Editing a nanobody against a MarR family regulator

The target is a MarR family transcriptional regulator from Actinomycetota, possibly a single domain of it.

Target sequence: MIDSARTEVEQGLYQSRWERATPTQWAFMSAMAIDNDAPSSMAELVTRLGKERTTDLSVNRRDLIRSGHIYTPERGFVAVTVPGMADFIARQGE

Starting nanobody, numbered sequentially rather than by an antibody scheme: QVQLQESGGGLVQAGGSLRLSCAASGNSFGLIVMGWYRQAPGKEREFVAAIMRGGSAKYADSVKGRFTISRDNAKNTVYLQMNSLKPEDTAVYYCASITIAYWGQGTQVTVSS

Modelled complex:
Amino acid sequence: MIDSARTEVEQGLYQSRWERATPTQWAFMSAMAIDNDAPSSMAELVTRLGKERTTDLSVNRRDLIRSGHIYTPERGFVAVTVPGMADFIARQGE
Amino acid sequence: QVQLQESGGGLVQAGGSLRLSCAASGNSFGLIVMGWYRQAPGKEREFVAAIMRGGSAKYADSVKGRFTISRDNAKNTVYLQMNSLKPEDTAVYYCASITIAYWGQGTQVTVSS
């Protein structure tokens, strides 16, 4: 019972963050979810999203950081801010 | 690489309904986020609706309540059910893989008064 109630609250939080994201942000984060909980390199994301260079993703990266969806754990990498969000995103693409 | 083929466009009277289909194939990742855009003569292409493979959907404000996006993942087909059509909905409708920013050739929808 307690675990079910906690699980429902967590799913509600993921769903709320998901619904606020734009379809382009869905695409970006779906590309990140390939790496599960590990940070994603911007170079890999460029390839996955069919872009030519990392600057093609600069606006999306900036907007996702500003909205609190992702952060920069080190230069050239991004990761989801909320634990468990990568798994939630992967399930949306199943 | 993805391949997209739209169908179902045509001429319909205002207030009528039309269902667009998009047969998709190719890289499974490219099919995760799919959608519809439209472009009226002399205007920029605009977002209409998007759907995740898992079913989550999002709509432009101008079509909410009138249009429904859906997909059949077994057939790799994305649909746009358009109800209560208005002359303002007249446009070429493009199926899109939003994941990789790729659009099909488009299908014409014309709504007459």

All structures and binding effects here are computed estimates that only experiments could confirm.

1. In this model, S to T at position 28 appears to leave the binder better at binding the target. Neither residue makes a lasting contact from this CDR1 position. Elsewhere, binder R53 loses its hydrogen bond to the backbone of target G93, and binder S56 stops resting against target W18, so the contacts do not explain the gain. This candidate becomes the baseline.

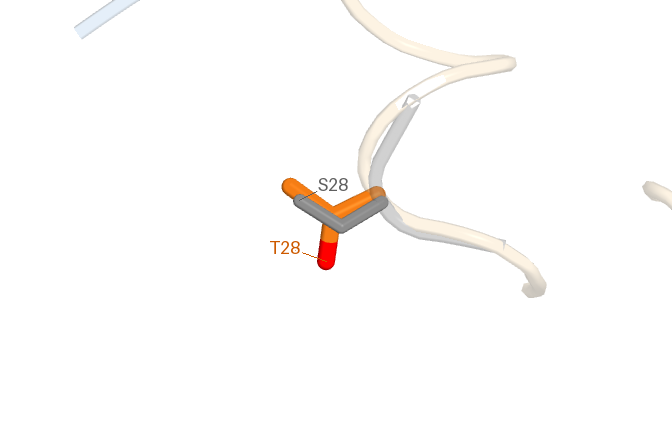
S to T at position 28, with the old side chain gray and the new one orange; target residues are blue in close-ups, but none is near enough to appear here. Dashes in these pictures mark polar contacts in a single prediction; a bond that most other predictions lack is treated as absent in the text.

2. The candidate with T to D at position 99 is predicted to have much lower affinity. In CDR3, T99 only grazes target A27 and L49, and with aspartate the binder cannot be placed reliably on the target. Those nonpolar neighbors offer nothing to a charged group, so a small, neutral side chain may fit best. The baseline keeps T99.

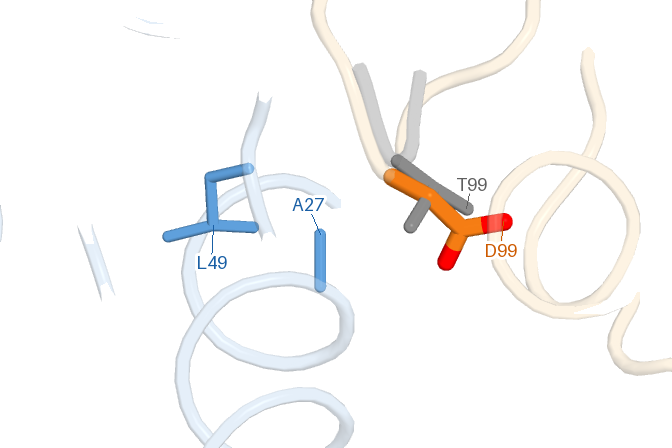
T to D at position 99, with target A27 and L49.

3. Following S to T at position 56, the binder is expected to bind about as strongly as before. In CDR2, threonine keeps serine's hydrogen bond to target Q92 and adds contact with target W18 and W26. Meanwhile, target L49 gains contact with binder F29 and loses it with binder I100. The added contacts bring no evident benefit, and S56 stays.

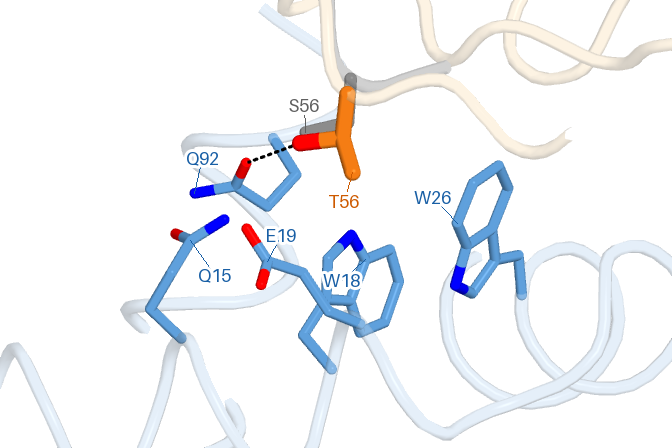
S to T at position 56, with target Q15, W18, E19, W26 and Q92.

4. I to Y at position 98 appears in the model to leave the binder far worse at binding. I98, in CDR3, sits against P23 and T24 in a target helix, whereas the tyrosine candidate has no dependable bound structure. A long aromatic side chain with a polar tip may not fit where the compact isoleucine does. The edit is dropped.

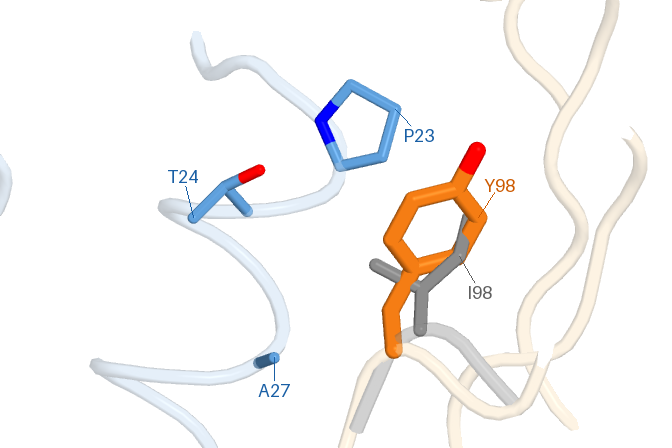
I to Y at position 98, with target P23, T24 and A27.

5. The candidate combining I to L at position 32 and K to W at position 58 is predicted to lose much of its affinity. I32, in CDR1, only brushes target S30 and G93. K58, in CDR2, hydrogen-bonds to the backbone of target E19 and A21 and lies along target P23 and W26. No trustworthy complex emerges for the pair. Tryptophan lacks the flexible reach and amino group that suit lysine to those bonds, but either edit could be responsible. Neither is kept.

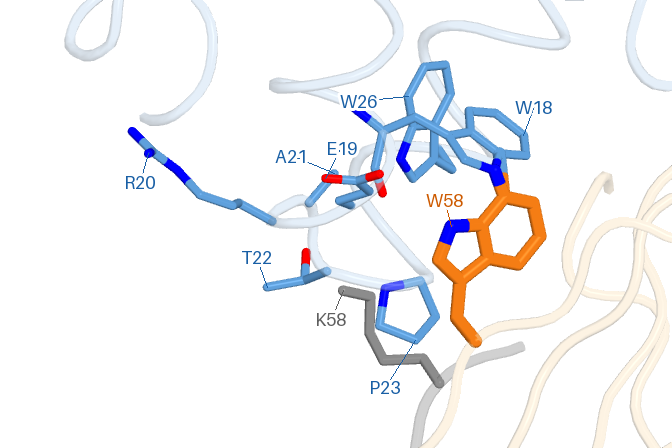
K to W at position 58, with nearby target residues including E19, A21, P23 and W26.

6. Following I to F at position 32, modelled binding is much weaker. Like isoleucine, phenylalanine makes only glancing contact with target S30 and G93, so the contacts leave the loss unexplained. Isoleucine's particular shape may help to set the CDR1 loop, which would also fit the previous candidate. The baseline retains I32.

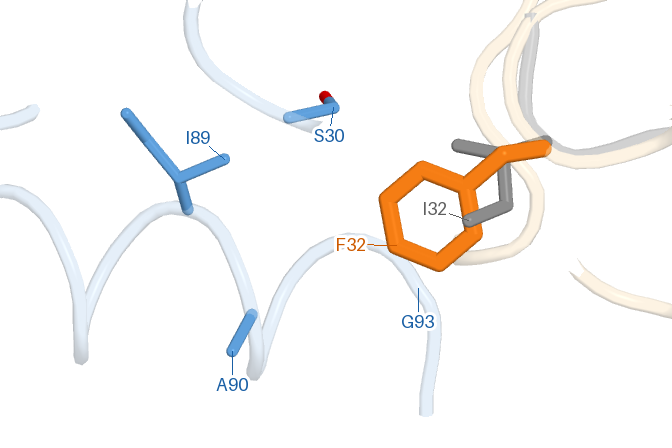
I to F at position 32, with target S30, I89, A90 and G93.

7. In this model, T to W at position 99 seems to make the binder much worse at binding. Threonine's light touch on target A27 and L49 gives way to a complex too uncertain to interpret. With both a charged and a bulky replacement faring badly, this site probably needs something small and neutral, even though it contributes little contact. T99 remains.

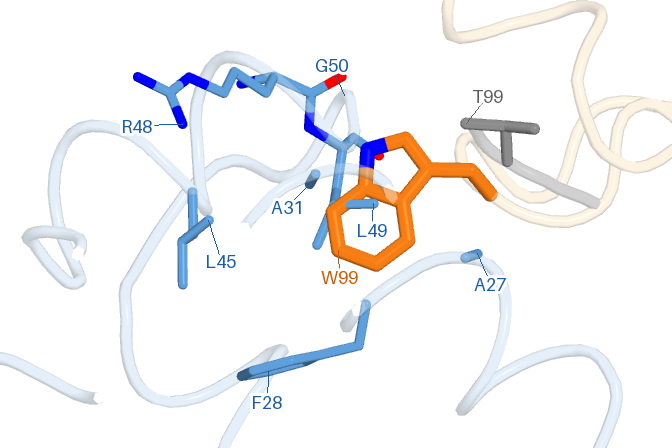
T to W at position 99, laid onto the earlier design's pose, with target residues including A27, A31, R48 and L49.

8. The computed effect of R to L at position 53 is a large drop in affinity. In CDR2, R53 lies against target G93 and E94, while leucine touches Q92 and G93 and no longer reaches E94. Binder I32 gains contact with target S30 and I89, but binder V33 loses target A27, binder I100 loses target L49, and binder S56 loses its hydrogen bond to target Q92. Arginine's length and positive charge plausibly suit the target's acidic end, and removing them seems to disturb the wider interface. R53 is retained.

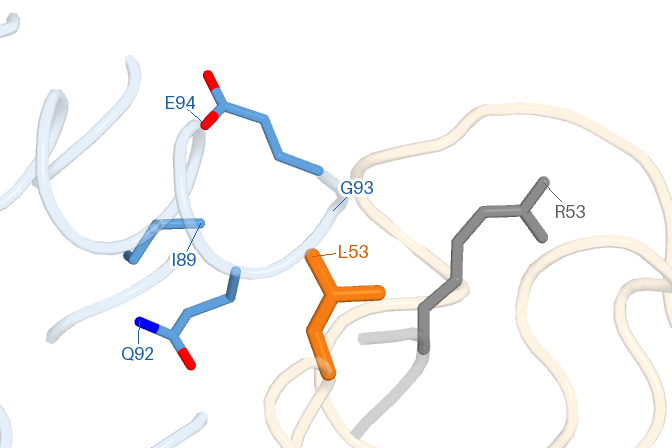
R to L at position 53, with target I89, Q92, G93 and E94.

9. After F to V at position 29, the binder is expected to bind far more weakly. The ring of F29, in CDR1, covers a helical patch formed by target S30, A31, I34 and R48. With valine, the model finds no convincing way to seat the binder. Valine is also hydrophobic, but it probably cannot span the same surface. The baseline is unchanged.

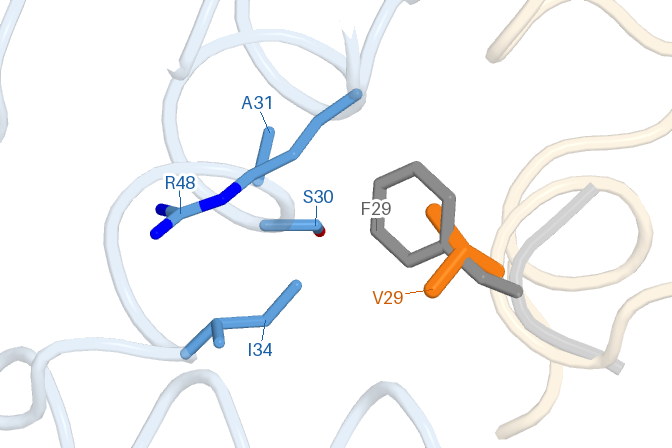
F to V at position 29, with target S30, A31, I34 and R48.

10. A to T at position 57 appears to leave the binder better at binding in this model. Both residues just skim target W26 from CDR2, so no new contact accounts for the improvement. Threonine favors extended backbone shapes and might steady the stretch between binder S56 and K58, though that is conjecture. T57 joins T28 in the new baseline.

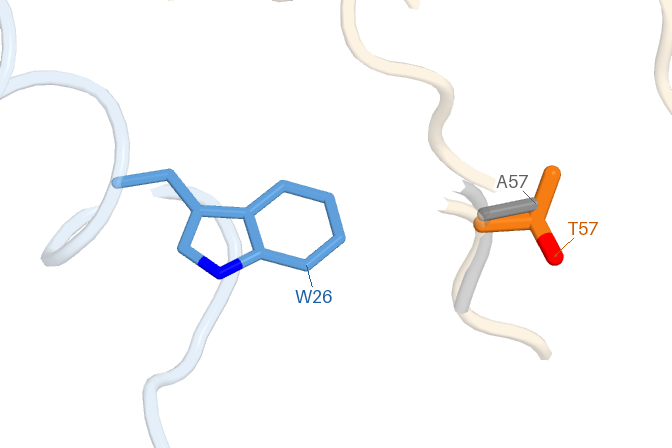
A to T at position 57, with target W26.

11. The candidate with F to H at position 29 is predicted to be strongly affinity-lowering. Phenylalanine's contacts with target S30, A31, I34 and R48 are again replaced by an unreliable binding arrangement. Histidine keeps a flat ring, but a smaller and more polar one. Together with the valine result, this suggests that the patch needs both size and hydrophobicity. F29 stays.

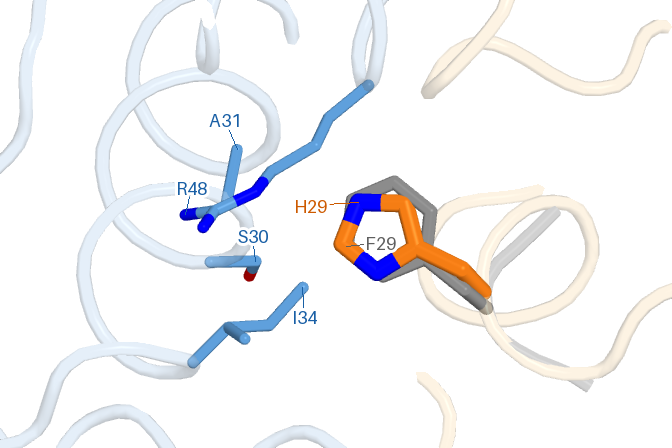
F to H at position 29, laid onto the earlier design's pose, with target S30, A31, I34 and R48.

12. Following G to W at position 54 together with T to G at position 57, computed binding is far weaker. In the baseline, the backbone of G54 in CDR2 hydrogen-bonds to the backbone of target Q92, and T57 is only marginally in contact with target W26. The edited binder has no well-defined placement. Tryptophan may crowd that close approach, or glycine may loosen CDR2, but the effects cannot be separated. Both edits are discarded.

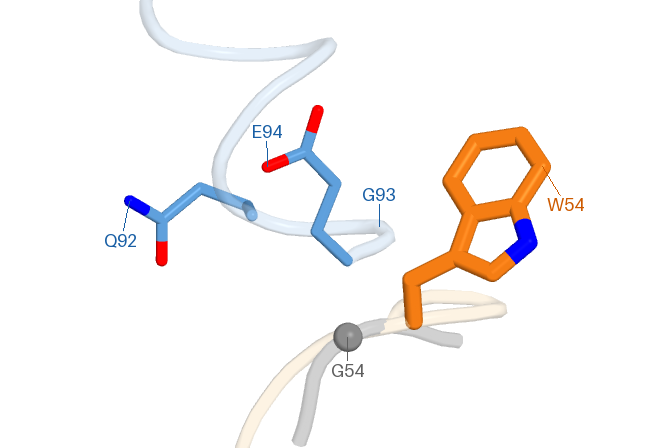
G to W at position 54, with target Q92, G93 and E94.

13. In this model, G to S at position 54 with A to D at position 101 appears to make the binder better at binding. S54 preserves the backbone hydrogen bond to target Q92, adds another hydrogen bond and nestles against that residue. In CDR3, A101 hardly reaches target K51, whereas D101 forms a salt bridge with it. Binder R53 also gains a hydrogen bond to the backbone of target E94, while binder S56 loses one to target W18. A small hydroxyl beside glutamine and an acid beside lysine are both sensible matches, but neither edit can be credited alone. Both enter the baseline.

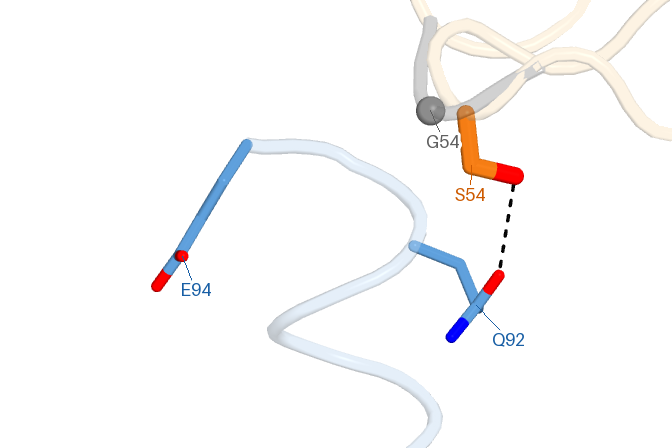
G to S at position 54, with target Q92 and E94.

14. The candidate with S to L at position 56 is predicted to roughly preserve affinity. In the current baseline, S56 hydrogen-bonds to target E19 and touches target W26. Leucine gives up the bond but leans against both residues, which may compensate. As with threonine, the position appears tolerant, and serine stays.

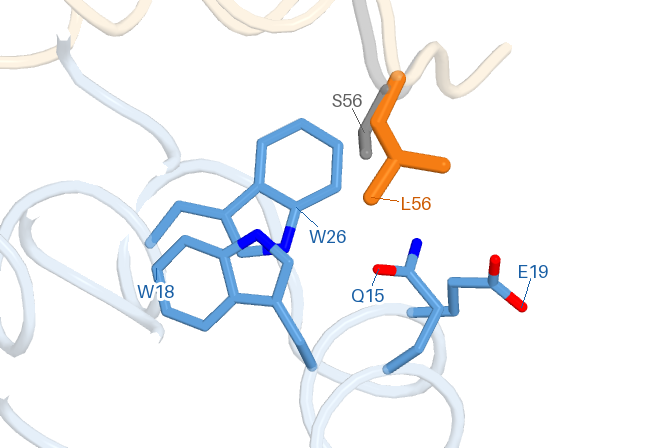
S to L at position 56, with target Q15, W18, E19 and W26.

15. Following R to E at position 53, the binder is expected to bind much more weakly. Arginine contacts target G93 and E94 and hydrogen-bonds to the E94 backbone, while glutamate keeps only the G93 contact. Binder I32 also loses target G93, and binder S54 loses its backbone bond to target Q92. Repulsion from E94 is plausible, but neutral leucine fared badly too, so losing arginine's reach and charge is the likelier common cause. The baseline keeps R53.

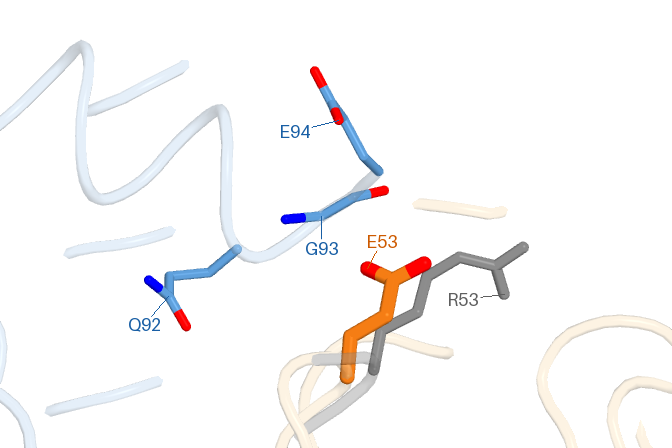
R to E at position 53, with target Q92, G93 and E94.

16. In this model, M to K at position 52 with I to P at position 100 appears to leave the binder far worse at binding. M52, in CDR2, is tucked against target W18, W26 and Q92, while I100, in CDR3, lightly touches target R48, L49 and G50. The candidate yields no credible complex. Lysine could bury a charge in a largely nonpolar site, and proline could distort CDR3, so the cause is unresolved. Neither edit is carried forward.

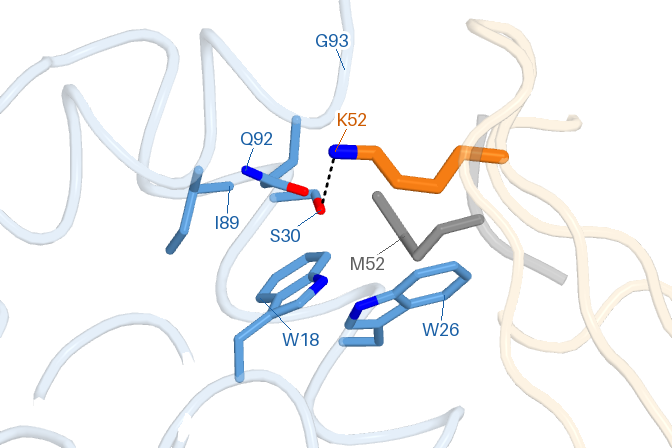
M to K at position 52, with target residues including W18, W26 and Q92.

The best design overall is candidate 13, which carries S to T at position 28, G to S at position 54, A to T at position 57 and A to D at position 101. Its interface is modelled with confidence, and its predicted binding is far better than that of the starting nanobody.

Final sequence: QVQLQESGGGLVQAGGSLRLSCAASGNTFGLIVMGWYRQAPGKEREFVAAIMRSGSTKYADSVKGRFTISRDNAKNTVYLQMNSLKPEDTAVYYCASITIDYWGQGTQVTVSS

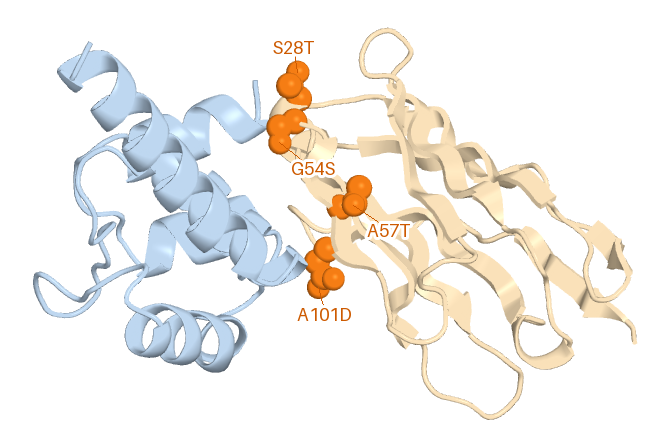
The whole final complex, with the target pale blue, the binder pale orange and the side chains that differ from the start as orange spheres.

Against this target, the predictions favor a hydrophobic center on the helices. Binder F29 supplies a large nonpolar ring for target A31, I34 and R48, and binder I98 a compact aliphatic group for target P23 and T24. Binder V33, F47, A50 and M52 complete the cover over target W18, P23, W26 and A27, although none was edited alone.

Around that center, the predictions favor matched polar groups. Binder R53 offers a long, positive side chain to target E94, and binder K58 reaches the backbone of target E19 and A21. A small serine at binder position 54 beside target Q92 and an aspartate at 101 facing target K51 are favored as a pair. Threonine is preferred at binder positions 28 and 57 for reasons the contacts do not reveal, while 56 accepts serine, threonine or leucine.

The predictions argue against smaller or more polar side chains at binder position 29, aromatic bulk at 32 or 98, an acid or a large ring at 99, and leucine or glutamate at 53. Lysine at 52, tryptophan at 54 or 58 and proline at 100 are suspect, but each was seen only alongside another edit.